The target is transposase IS3 from the Terrabacteria group.

Target sequence: MRKSYSGEFKAKVVLEILKEEKTISQIASEYGIHPNQLLKWKKEAIRSLAEVLEDGRRKSDKEKETLKNKIQELYAEIGELTTKLNWLKKNLALSWTRAERIELVDFENRELPLTVQAEMLSLNRSSLYYKPVPPSPMEIAIKHEIDRIYTEDPYMGSRPITAILNREGFSISRPTVQKYMREMGISAIRPGPNLSRRNHEHKVYPYLLRGVKASFPNHIWGTDITYIRLRKGWLYLVAFLDWFSRYVVAWELDCTLEVDFVLEALHRALRIGKPEIANSDQGSQFTSQRYTTVLLGNEIKISMDGRGRAMDNIFTERLWRTVKYQEVYINDYTSPREARLGLAKFFEKYNNYRPHQALKNLTPAEVYFGNYTLKDFQ

Starting binder sequence: MDRERLIEFGVSMARHFMKNRGELPSRELFRRYYLRLAPYLGFYGLSDEDVDEIYDEALERFYS

Backbone model:
């Protein structure tokens, strides 16, 4: 049966105890409280006085300033992390397609919910479960007709293909034909200054050749794409050029500007030799994972020219000028087969029979296969 | 031969002409294009009569 006493009452009683005008027994009798409880209150009060009398304003101001500093530090850290995260999200979206980002989703991840994964990958949550509608039978049939027309005349873009289809009575719009061609991975062969357009979703490798000179065969290969004029239309030509020897290690022709003919040339070149460094521009063929994976798998360092102008691609530019002025413009090729045969003879002659003043009148083959002294080129 | 797939292609063709011309194909136009395009979908050995039956059924399904 213990009474509960207010703090104000306890303080009043303790102050009476501390005055020492009455004994603890007299105070205990007066209030009807056991002396031991009064002694307990006295002891607690005295012990706590040092804490109560400590400068609370100075202590409180120090604590507030410490917390303010920690808050500022935390906001700075949050700001830095947010900046780094946004940079990574931008670079992921620039380097990887939406489809590739969907493949990164880990449905079995126990640490990151799917909603968090979608946010980090710049995906809507609904994209994770979307199933595309299959193409209609008519769409499939029209795509086969487009493929037939394109196979016969790969120079045709969507406008002439649409005209042919509509002349045949298919009643199809050019935007639809354009869409189907994109879905089929085909486009007209185009002559023009932008043969190697960038794919902003691809990884770009750094330029490695600042202050570096080709010093021996298979040190540095340059690769580039140009177009070859036919009487009606164009072909694309890719070559791998050894910069030290001027040797054309491999080349390939194709009617499309796809990575496939670049890979054919690369695989042929790799049967002959292997460079330490492969240099290209930032064209989508050379930034493609299909191309860069082959280089990395062969332990070849990847170098890419900076935005705008190739700084050290002068050897490939000289090769293209030679090919065009000394072979292509003179022979006026009428067909892809004629171009392939003519270029095959041209490159054999260039590699094996053409002396170069810059090579001290040796041929590219003589320098590439080691019929020289390395000191002769220092 | 899977008759449901044959009729589905017919309906798809009718929808294509309605979307792009604003009208359904005539029987003769349908027969010409159906026979030309059917091999792309794996349908072989169709007669004019087969396609005419498909036309009638495709139009019925299109309007249903």
């Amino acid at each position: 049966m213990r009474k509960s006493y207010s703090g104000e009452f306890k303080a009043k009683v303790v102050l009476e105890i501390l005055k020492e005008e009455k004994t603890i027994s007299q105070i205990a009798s007066e209030y009807g409280i056991h002396p031991n409880q009064l002694l307990k209150w006295k002891k607690e009060a005295i012990r706590s006085l040092a804490e109560v009398l400590e400068d609370g304003r100075r202590k409180s101001d120090k604590e507030k300033e410490t917390l303010k500093n920690k808050i500022q530090e935390l906001y700075a850290e949050i700001g830095e992390l947010t900046t780094k995260l946004n940079w990574l999200k931008k670079n992921l979206a620039l380097s990887w397609t939406r489809a590739e980002r969907i493949e990164l989703v880990d449905f079995e991840n126990r640490e990151l919910p799917l909603t968090v994964q979608a946010e980090m990958l710049s995906l809507n949550r609904s994209s994770l479960y979307y199933k595309p509608v299959p193409p209609s039978p008519m769409e499939i049939a029209i795509k086969h007709e487009i493929d037939r027309i394109y196979t016969e005349d790969p120079y045709m873009g969507s406008r002439p293909i649409t005209a042919i289809l509509n002349r045949e009575g298919f009643s199809i719009s050019r935007p639809t034909v354009q869409k189907y061609m994109r879905e089929m991975g085909i486009s007209a062969i185009r002559p023009g200054p932008n043969l190697s357009r960038r794919n902003h979703e691809h990884k770009v490798y750094p330029y490695l050749l600042r202050g570096v000179k080709a010093s021996f065969p298979n040190h540095i290969w340059g690769t580039d794409i140009t177009y070859i004029r036919l009487r009606k239309g164009w072909l694309y030509l890719v070559a791998f050029l050894d910069w030290f020897s001027r040797y054309v290690v491999a080349w390939e022709l194709d009617c499309t500007l796809e990575v496939d003919f670049v890979l054919e040339a690369l695989h042929r070149a790799l049967r002959i030799g292997k460079p330490e460094i492969a240099n290209s521009d930032q064209g989508s063929q050379f930034t493609s994972q299909r191309y860069t994976t082959v280089l990395l798998g062969n332990e070849i360092k990847i170098s890419m020219d900076g935005r705008g102008r190739a700084m050290d691609n002068i050897f490939t530019e000289r090769l293209w000028r030679t090919v065009k002025y000394q072979e292509v413009y003179i022979n006026d090729y009428t067909s892809p087969r004629e171009a392939r045969l003519g270029l095959a003879k041209f490159f054999e002659k260039y590699n094996n029979y053409r002396p170069h003043q810059a090579l001290k009148n040796l041929t590219p083959a003589e320098v590439y296969f080691g019929n020289y002294t390395l000191k002769d080129f220092q | 031969m899977d008759r449901e797939r044959l009729i589905e292609f017919g309906v798809s063709m009718a929808r294509h002409f309605m979307k792009n011309r604003g009208e359904l194909p005539s029987r003769e136009l349908f027969r010409r294009y159906y026979l030309r395009l059917a091999p792309y979908l794996g349908f072989y050995g169709l007669s004019d009569e087969d396609v005419d039956e498909i036309y009638d059924e495709a139009l019925e399904r299109f309007y249903s």

Nothing here is measured experimentally: both the structures and the effects on binding are computational predictions.

## Variant 1: S12F+Y40S

Problem: Binder S12 hydrogen-bonds to target S136 and the M138 backbone, while binder Y40 lies against A141, H144 and E145, hydrogen-bonding to the last. What happens when one grows and the other shrinks?

Solution: Predicted binding is weaker, and no reliable complex emerges. Lost hydrogen bonds at either site could be responsible. The starting design remains the incumbent, the best so far and the base for the next mutation.

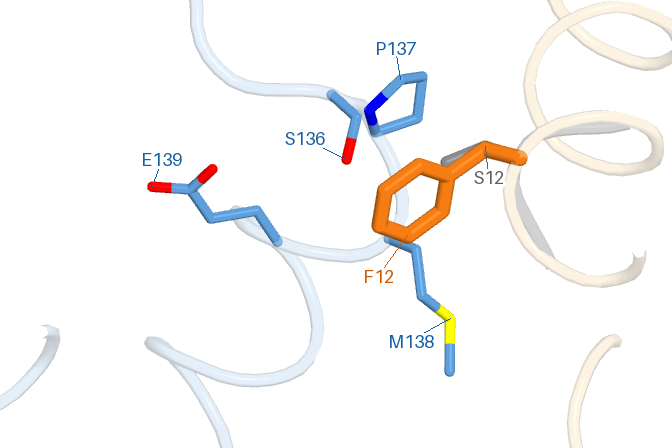
S12F overlaid on the earlier pose, with the old side chain gray, the new one orange, and target S136, P137, M138 and E139 blue. The close-ups each come from a single predicted structure, whose polar contacts are dashed; the text follows the consensus of the predictions, so the two can differ.

## Variant 2: F17M

Problem: F17, in the binder's first helix, only grazes target G169 and F170. How does flexible methionine compare?

Solution: It underperforms in silico, and its placement is uncertain. Such light contacts hardly explain the result, though the ring may support the binder's own fold.

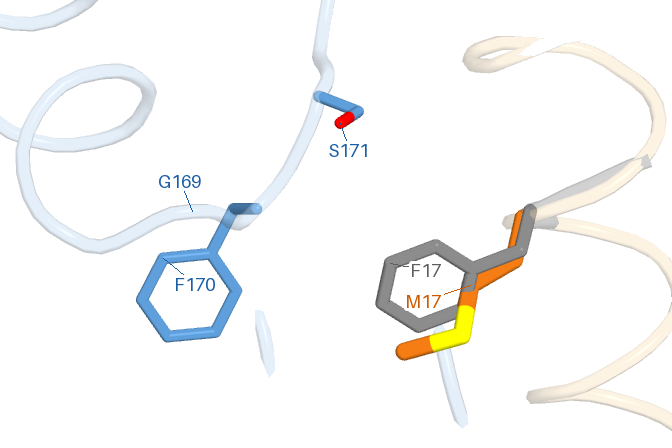
F17M overlaid on the earlier pose, beside target G169, F170 and S171.

## Variant 3: L41E

Problem: L41, in the binder's second helix, rests on target P137 and I140. What does a negative charge do here?

Solution: Predicted binding weakens, with no dependable pose. Glutamate probably pays a price for shedding water beside these nonpolar residues.

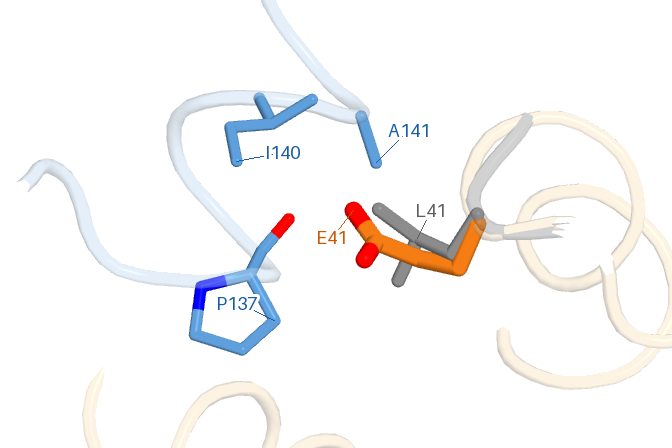
L41E superimposed on the earlier pose, near target P137, I140 and A141.

## Variant 4: E8A

Problem: Binder E8 just brushes target P137. Does trimming it to alanine matter?

Solution: Predicted binding is essentially unchanged, and the incumbent keeps E8. Alanine brushes P137 too, suggesting that the charge contributes little.

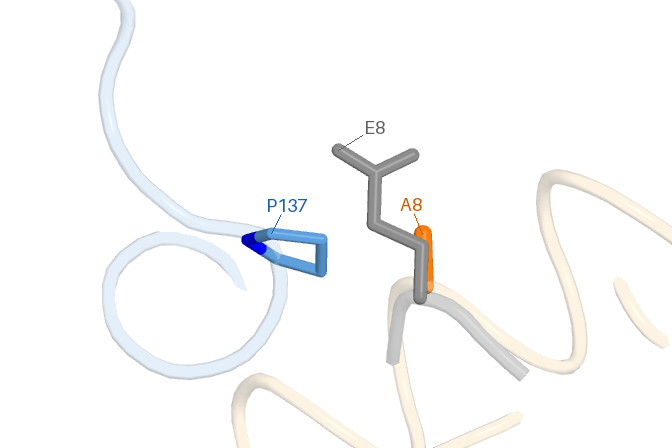
E8A beside target P137.

## Variant 5: S12W

Problem: Binder S12 sits against target P137 while hydrogen-bonding to its neighbours. What follows from substituting tryptophan?

Solution: The predicted effect is negative, and the binder cannot be placed reliably. The large ring likely crowds a site where a small hydroxyl fits.

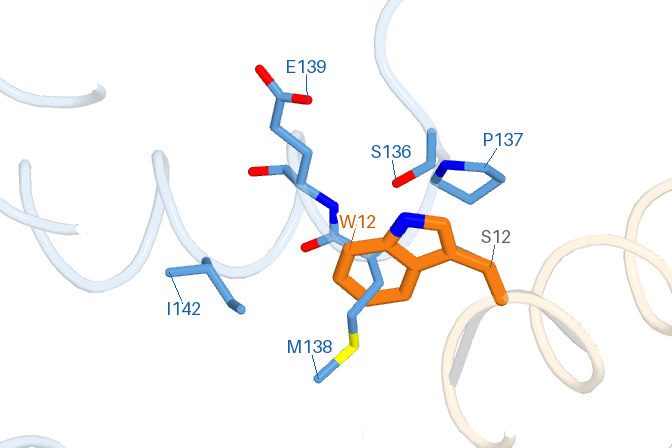
S12W overlaid on the earlier pose, with target residues including S136, P137 and M138.

## Variant 6: L41I

Problem: Isoleucine matches leucine in size. How does it fare in place of binder L41, against target P137 and I140?

Solution: The variant underperforms in silico and lacks a convincing pose. Shape seems to matter, since branching next to the backbone changes a side chain's reach and suits a helix less well.

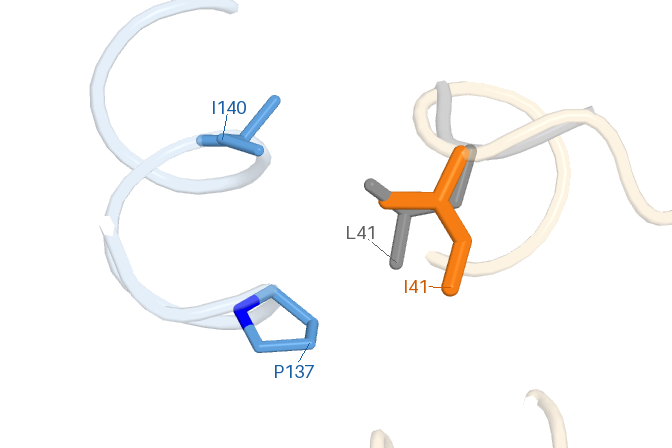
L41I set on the earlier pose, beside target P137 and I140.

## Variant 7: H16V+N20A

Problem: Binder H16 contacts target M138 and hydrogen-bonds to the F170 backbone, and binder N20 touches S171. What if both become smaller and nonpolar?

Solution: Computed binding is weaker, with the geometry unresolved. Valine cannot supply histidine's hydrogen bond, a plausible cause, although N20A may contribute.

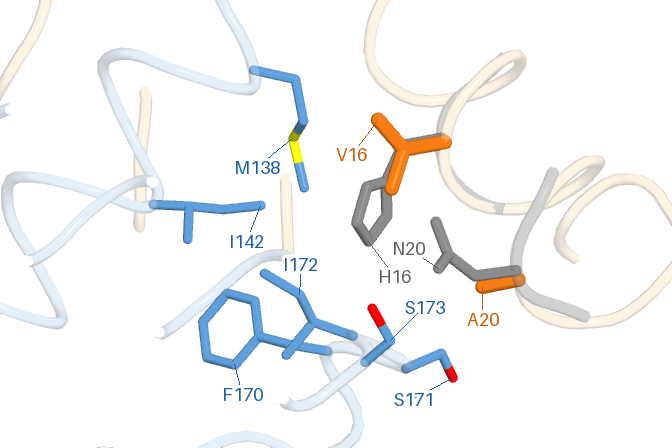
H16V+N20A overlaid on the earlier pose, with target residues including M138, F170 and S171.

## Variant 8: L37V+L41W

Problem: Binder L37 nestles among target M138, A141 and F170, a helical turn from L41 on P137 and I140. What comes of shifting bulk from one position to the other?

Solution: The predicted effect is negative, and no trustworthy pose results. Valine may leave a gap, tryptophan may be too large, or both.

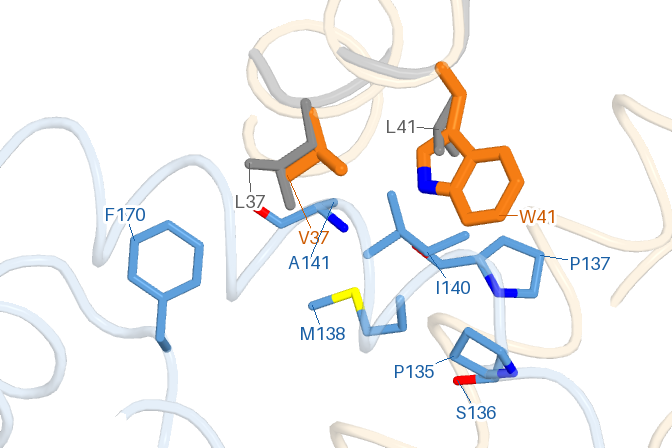
L37V+L41W superimposed on the earlier pose, near target P137, M138, I140, A141 and F170.

## Variant 9: R21Y+R36K

Problem: Binder R21 hydrogen-bonds to target S171 and the G169 backbone. Binder R36 forms salt bridges with E145 and E168, touches F170 and lies near the like-charged R148. How do tyrosine and lysine compare with these arginines?

Solution: Together they underperform in silico, leaving the new contacts uncertain. Tyrosine may miss the hydrogen bonds, and lysine may span the acidic residues less readily.

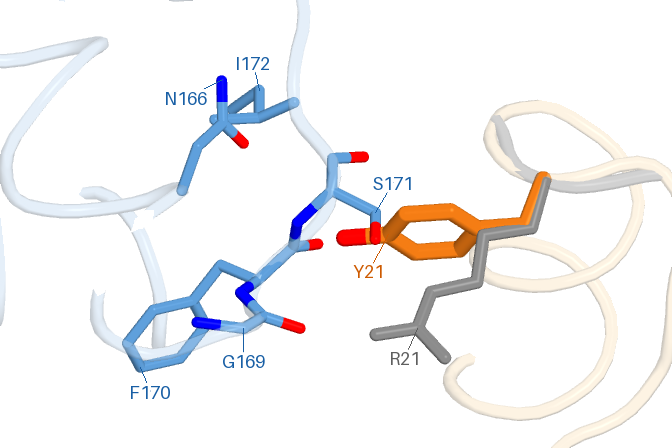
R21Y overlaid on the earlier pose, with target residues including G169, F170 and S171.

## Variant 10: F9M+L41F

Problem: Binder F9 covers target P137 and M138, and binder L41 meets P137 and I140. What happens if the aromatic ring moves from position 9 to 41?

Solution: Predicted binding is weaker, so the starting design is still the incumbent. With paired mutations and no reliable pose, neither can be singled out, though losing the ring over P137 could be costly.

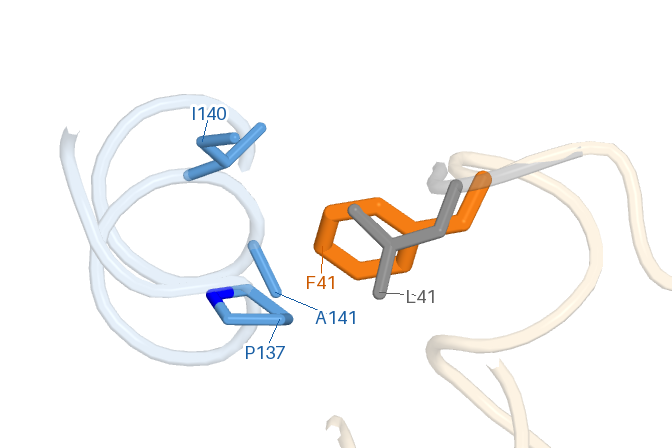
L41F set on the earlier pose, beside target P137, I140 and A141.

## Variant 11: Y33L

Problem: Y33, in the binder's second helix, lies along target E168, G169 and F170 and hydrogen-bonds to the backbones of E168 and G169. What does a smaller, purely nonpolar leucine do?

Solution: Predicted binding is far stronger, and this variant becomes the incumbent. L33 contacts only F170, while binder F17 now settles against target F170 and S171. Binder R21 loses its hydrogen bond to S171, and R36 its contact with F170. Removing the bulky ring may let this target loop sit better between the helices, outweighing the lost hydrogen bonds.

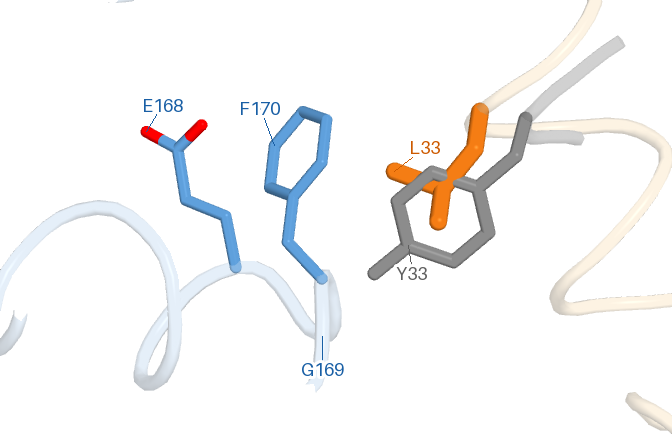
Y33L beside target E168, G169 and F170.

## Variant 12: N20L

Problem: With Y33L carried forward, binder N20 still touches target S171. What is the effect of leucine here?

Solution: It underperforms the incumbent in silico. L20 contacts target I172 instead, and binder H16 loses a hydrogen bond to the S171 backbone. The new hydrophobic contact apparently fails to repay the disturbance to this polar edge.

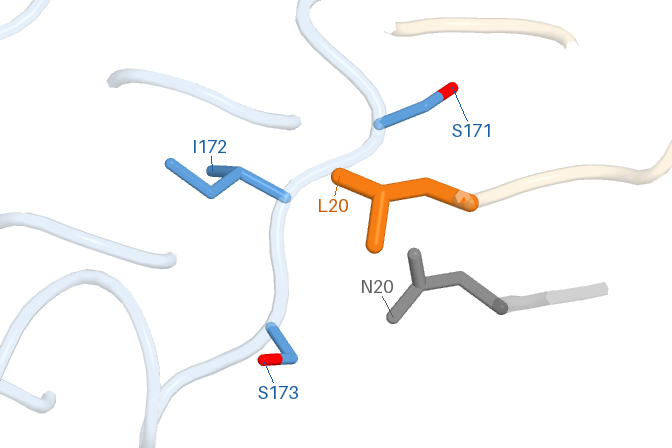
N20L near target S171, I172 and S173.

## Variant 13: F9L+L41V

Problem: In the incumbent, F9 contacts target P137, M138 and A141, and L41 contacts P137 and I140. What if both shrink but stay hydrophobic?

Solution: The predicted effect is strongly negative. L9 retains only P137, and V41 makes no lasting contact, although binder S12 gains packing against M138. The smaller pair probably leaves this hydrophobic patch poorly covered.

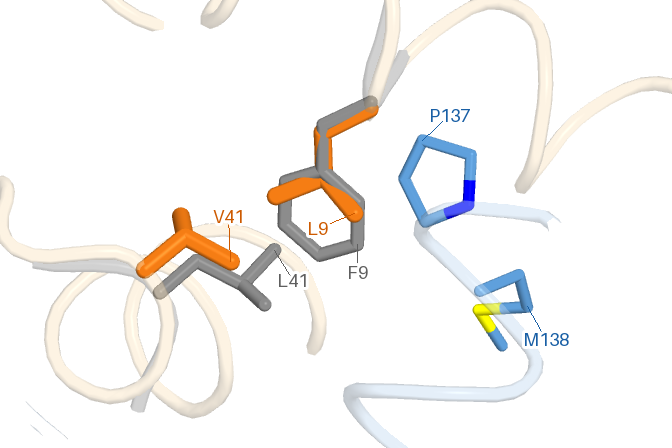
F9L+L41V near target P137 and M138, with the old binder overlaid on the new pose.

## Variant 14: S12F

Problem: Binder S12 still touches target P137 and hydrogen-bonds to S136 and the M138 backbone. How does phenylalanine fare with L33 present and Y40 intact?

Solution: Predicted binding is much weaker. F12 leans on S136 and P137 without those hydrogen bonds. Binder E8 loses its packing against P137, while Y40 gains contact with A141. As with tryptophan, the likely lesson is that this site suits a small polar residue.

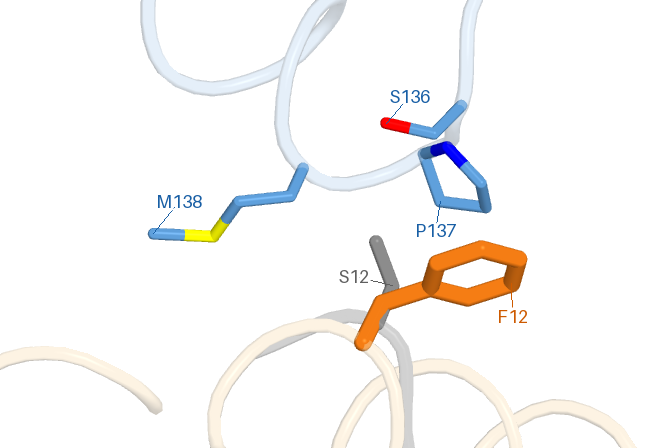
S12F beside target S136, P137 and M138.

## Variant 15: E8L+L41V

Problem: The incumbent's E8 rests against target P137, and its L41 against P137 and I140. What results from making position 8 hydrophobic while shortening 41?

Solution: This pair underperforms in silico. L8 finds no consistent partner, and V41 only skims P137, I140 and A141. Valine's short reach is again a suspect, though it is not tested alone.

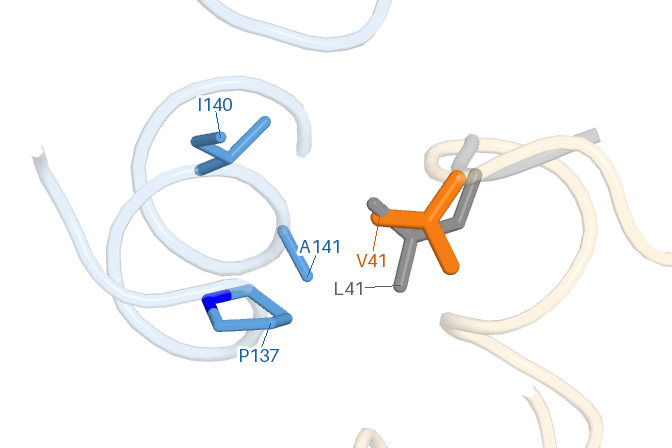
L41V near target P137, I140 and A141, with the old binder superimposed on the new pose.

## Variant 16: R21Q+L41F

Problem: Binder R21 now touches target S171 without a hydrogen bond, and L41 lies on P137 and I140. What do glutamine and phenylalanine do, with F9 in place?

Solution: The variant outperforms the incumbent in silico and replaces it. Q21 hydrogen-bonds to S171, and F41 reaches A141 as well as P137 and I140. Binder L37 gains contact with target E145, while E8 loses its packing against P137. The restored hydrogen bond, the broader hydrophobic cover or both may be responsible. L41F also appears in variant 10, so its benefit, if any, can be masked or altered by other residues.

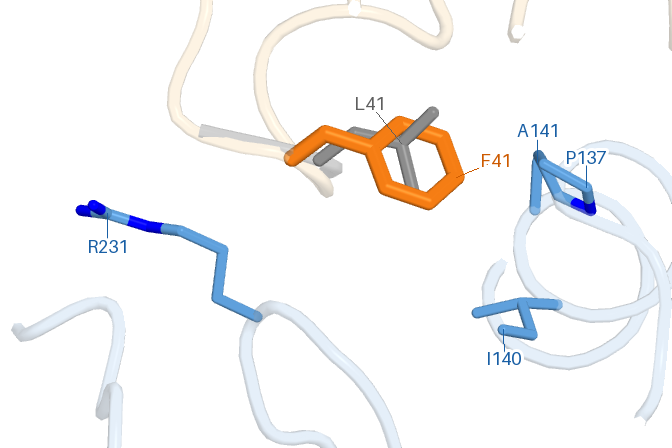
L41F near target P137, I140, A141 and R231, with the old binder overlaid on the new pose.

## What the target wants

The best design overall carries R21Q+Y33L+L41F. Its predicted binding is far stronger than the starting design's, and its interface is modelled with moderate confidence.

Final binder sequence: MDRERLIEFGVSMARHFMKNQGELPSRELFRRLYLRLAPYFGFYGLSDEDVDEIYDEALERFYS

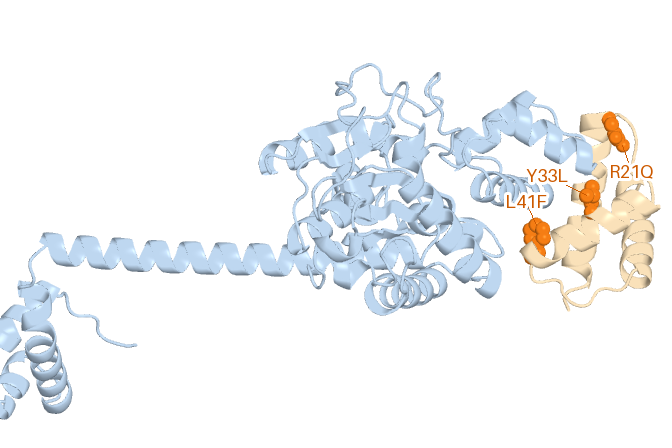
The whole final complex, with the target pale blue, the binder pale orange and the side chains of R21Q+Y33L+L41F as orange spheres.

The predictions favor generous hydrophobic cover over target P137, M138, I140 and A141, supplied by binder F9, M13, L37 and F41. Beside that patch, they favor a small polar residue at binder position 12, where serine hydrogen-bonds to the M138 backbone.

Around target F170, they favor leucine over tyrosine at binder position 33, alongside the ring of F17. Polar side chains suit the loop's edge: binder H16 hydrogen-bonds to the F170 and S171 backbones, and Q21 to S171. In the final model, binder R36 also pairs with the acidic E145 and E168, Y40 hydrogen-bonds to E145, R32 to the E168 backbone and Y44 to D332, though no variant isolates their contributions.

The predictions argue against large rings at binder position 12, methionine at 17, leucine at 20, and a negative charge or branching next to the backbone at 41. Paired mutations also suggest caution in shrinking F9, H16 or L37.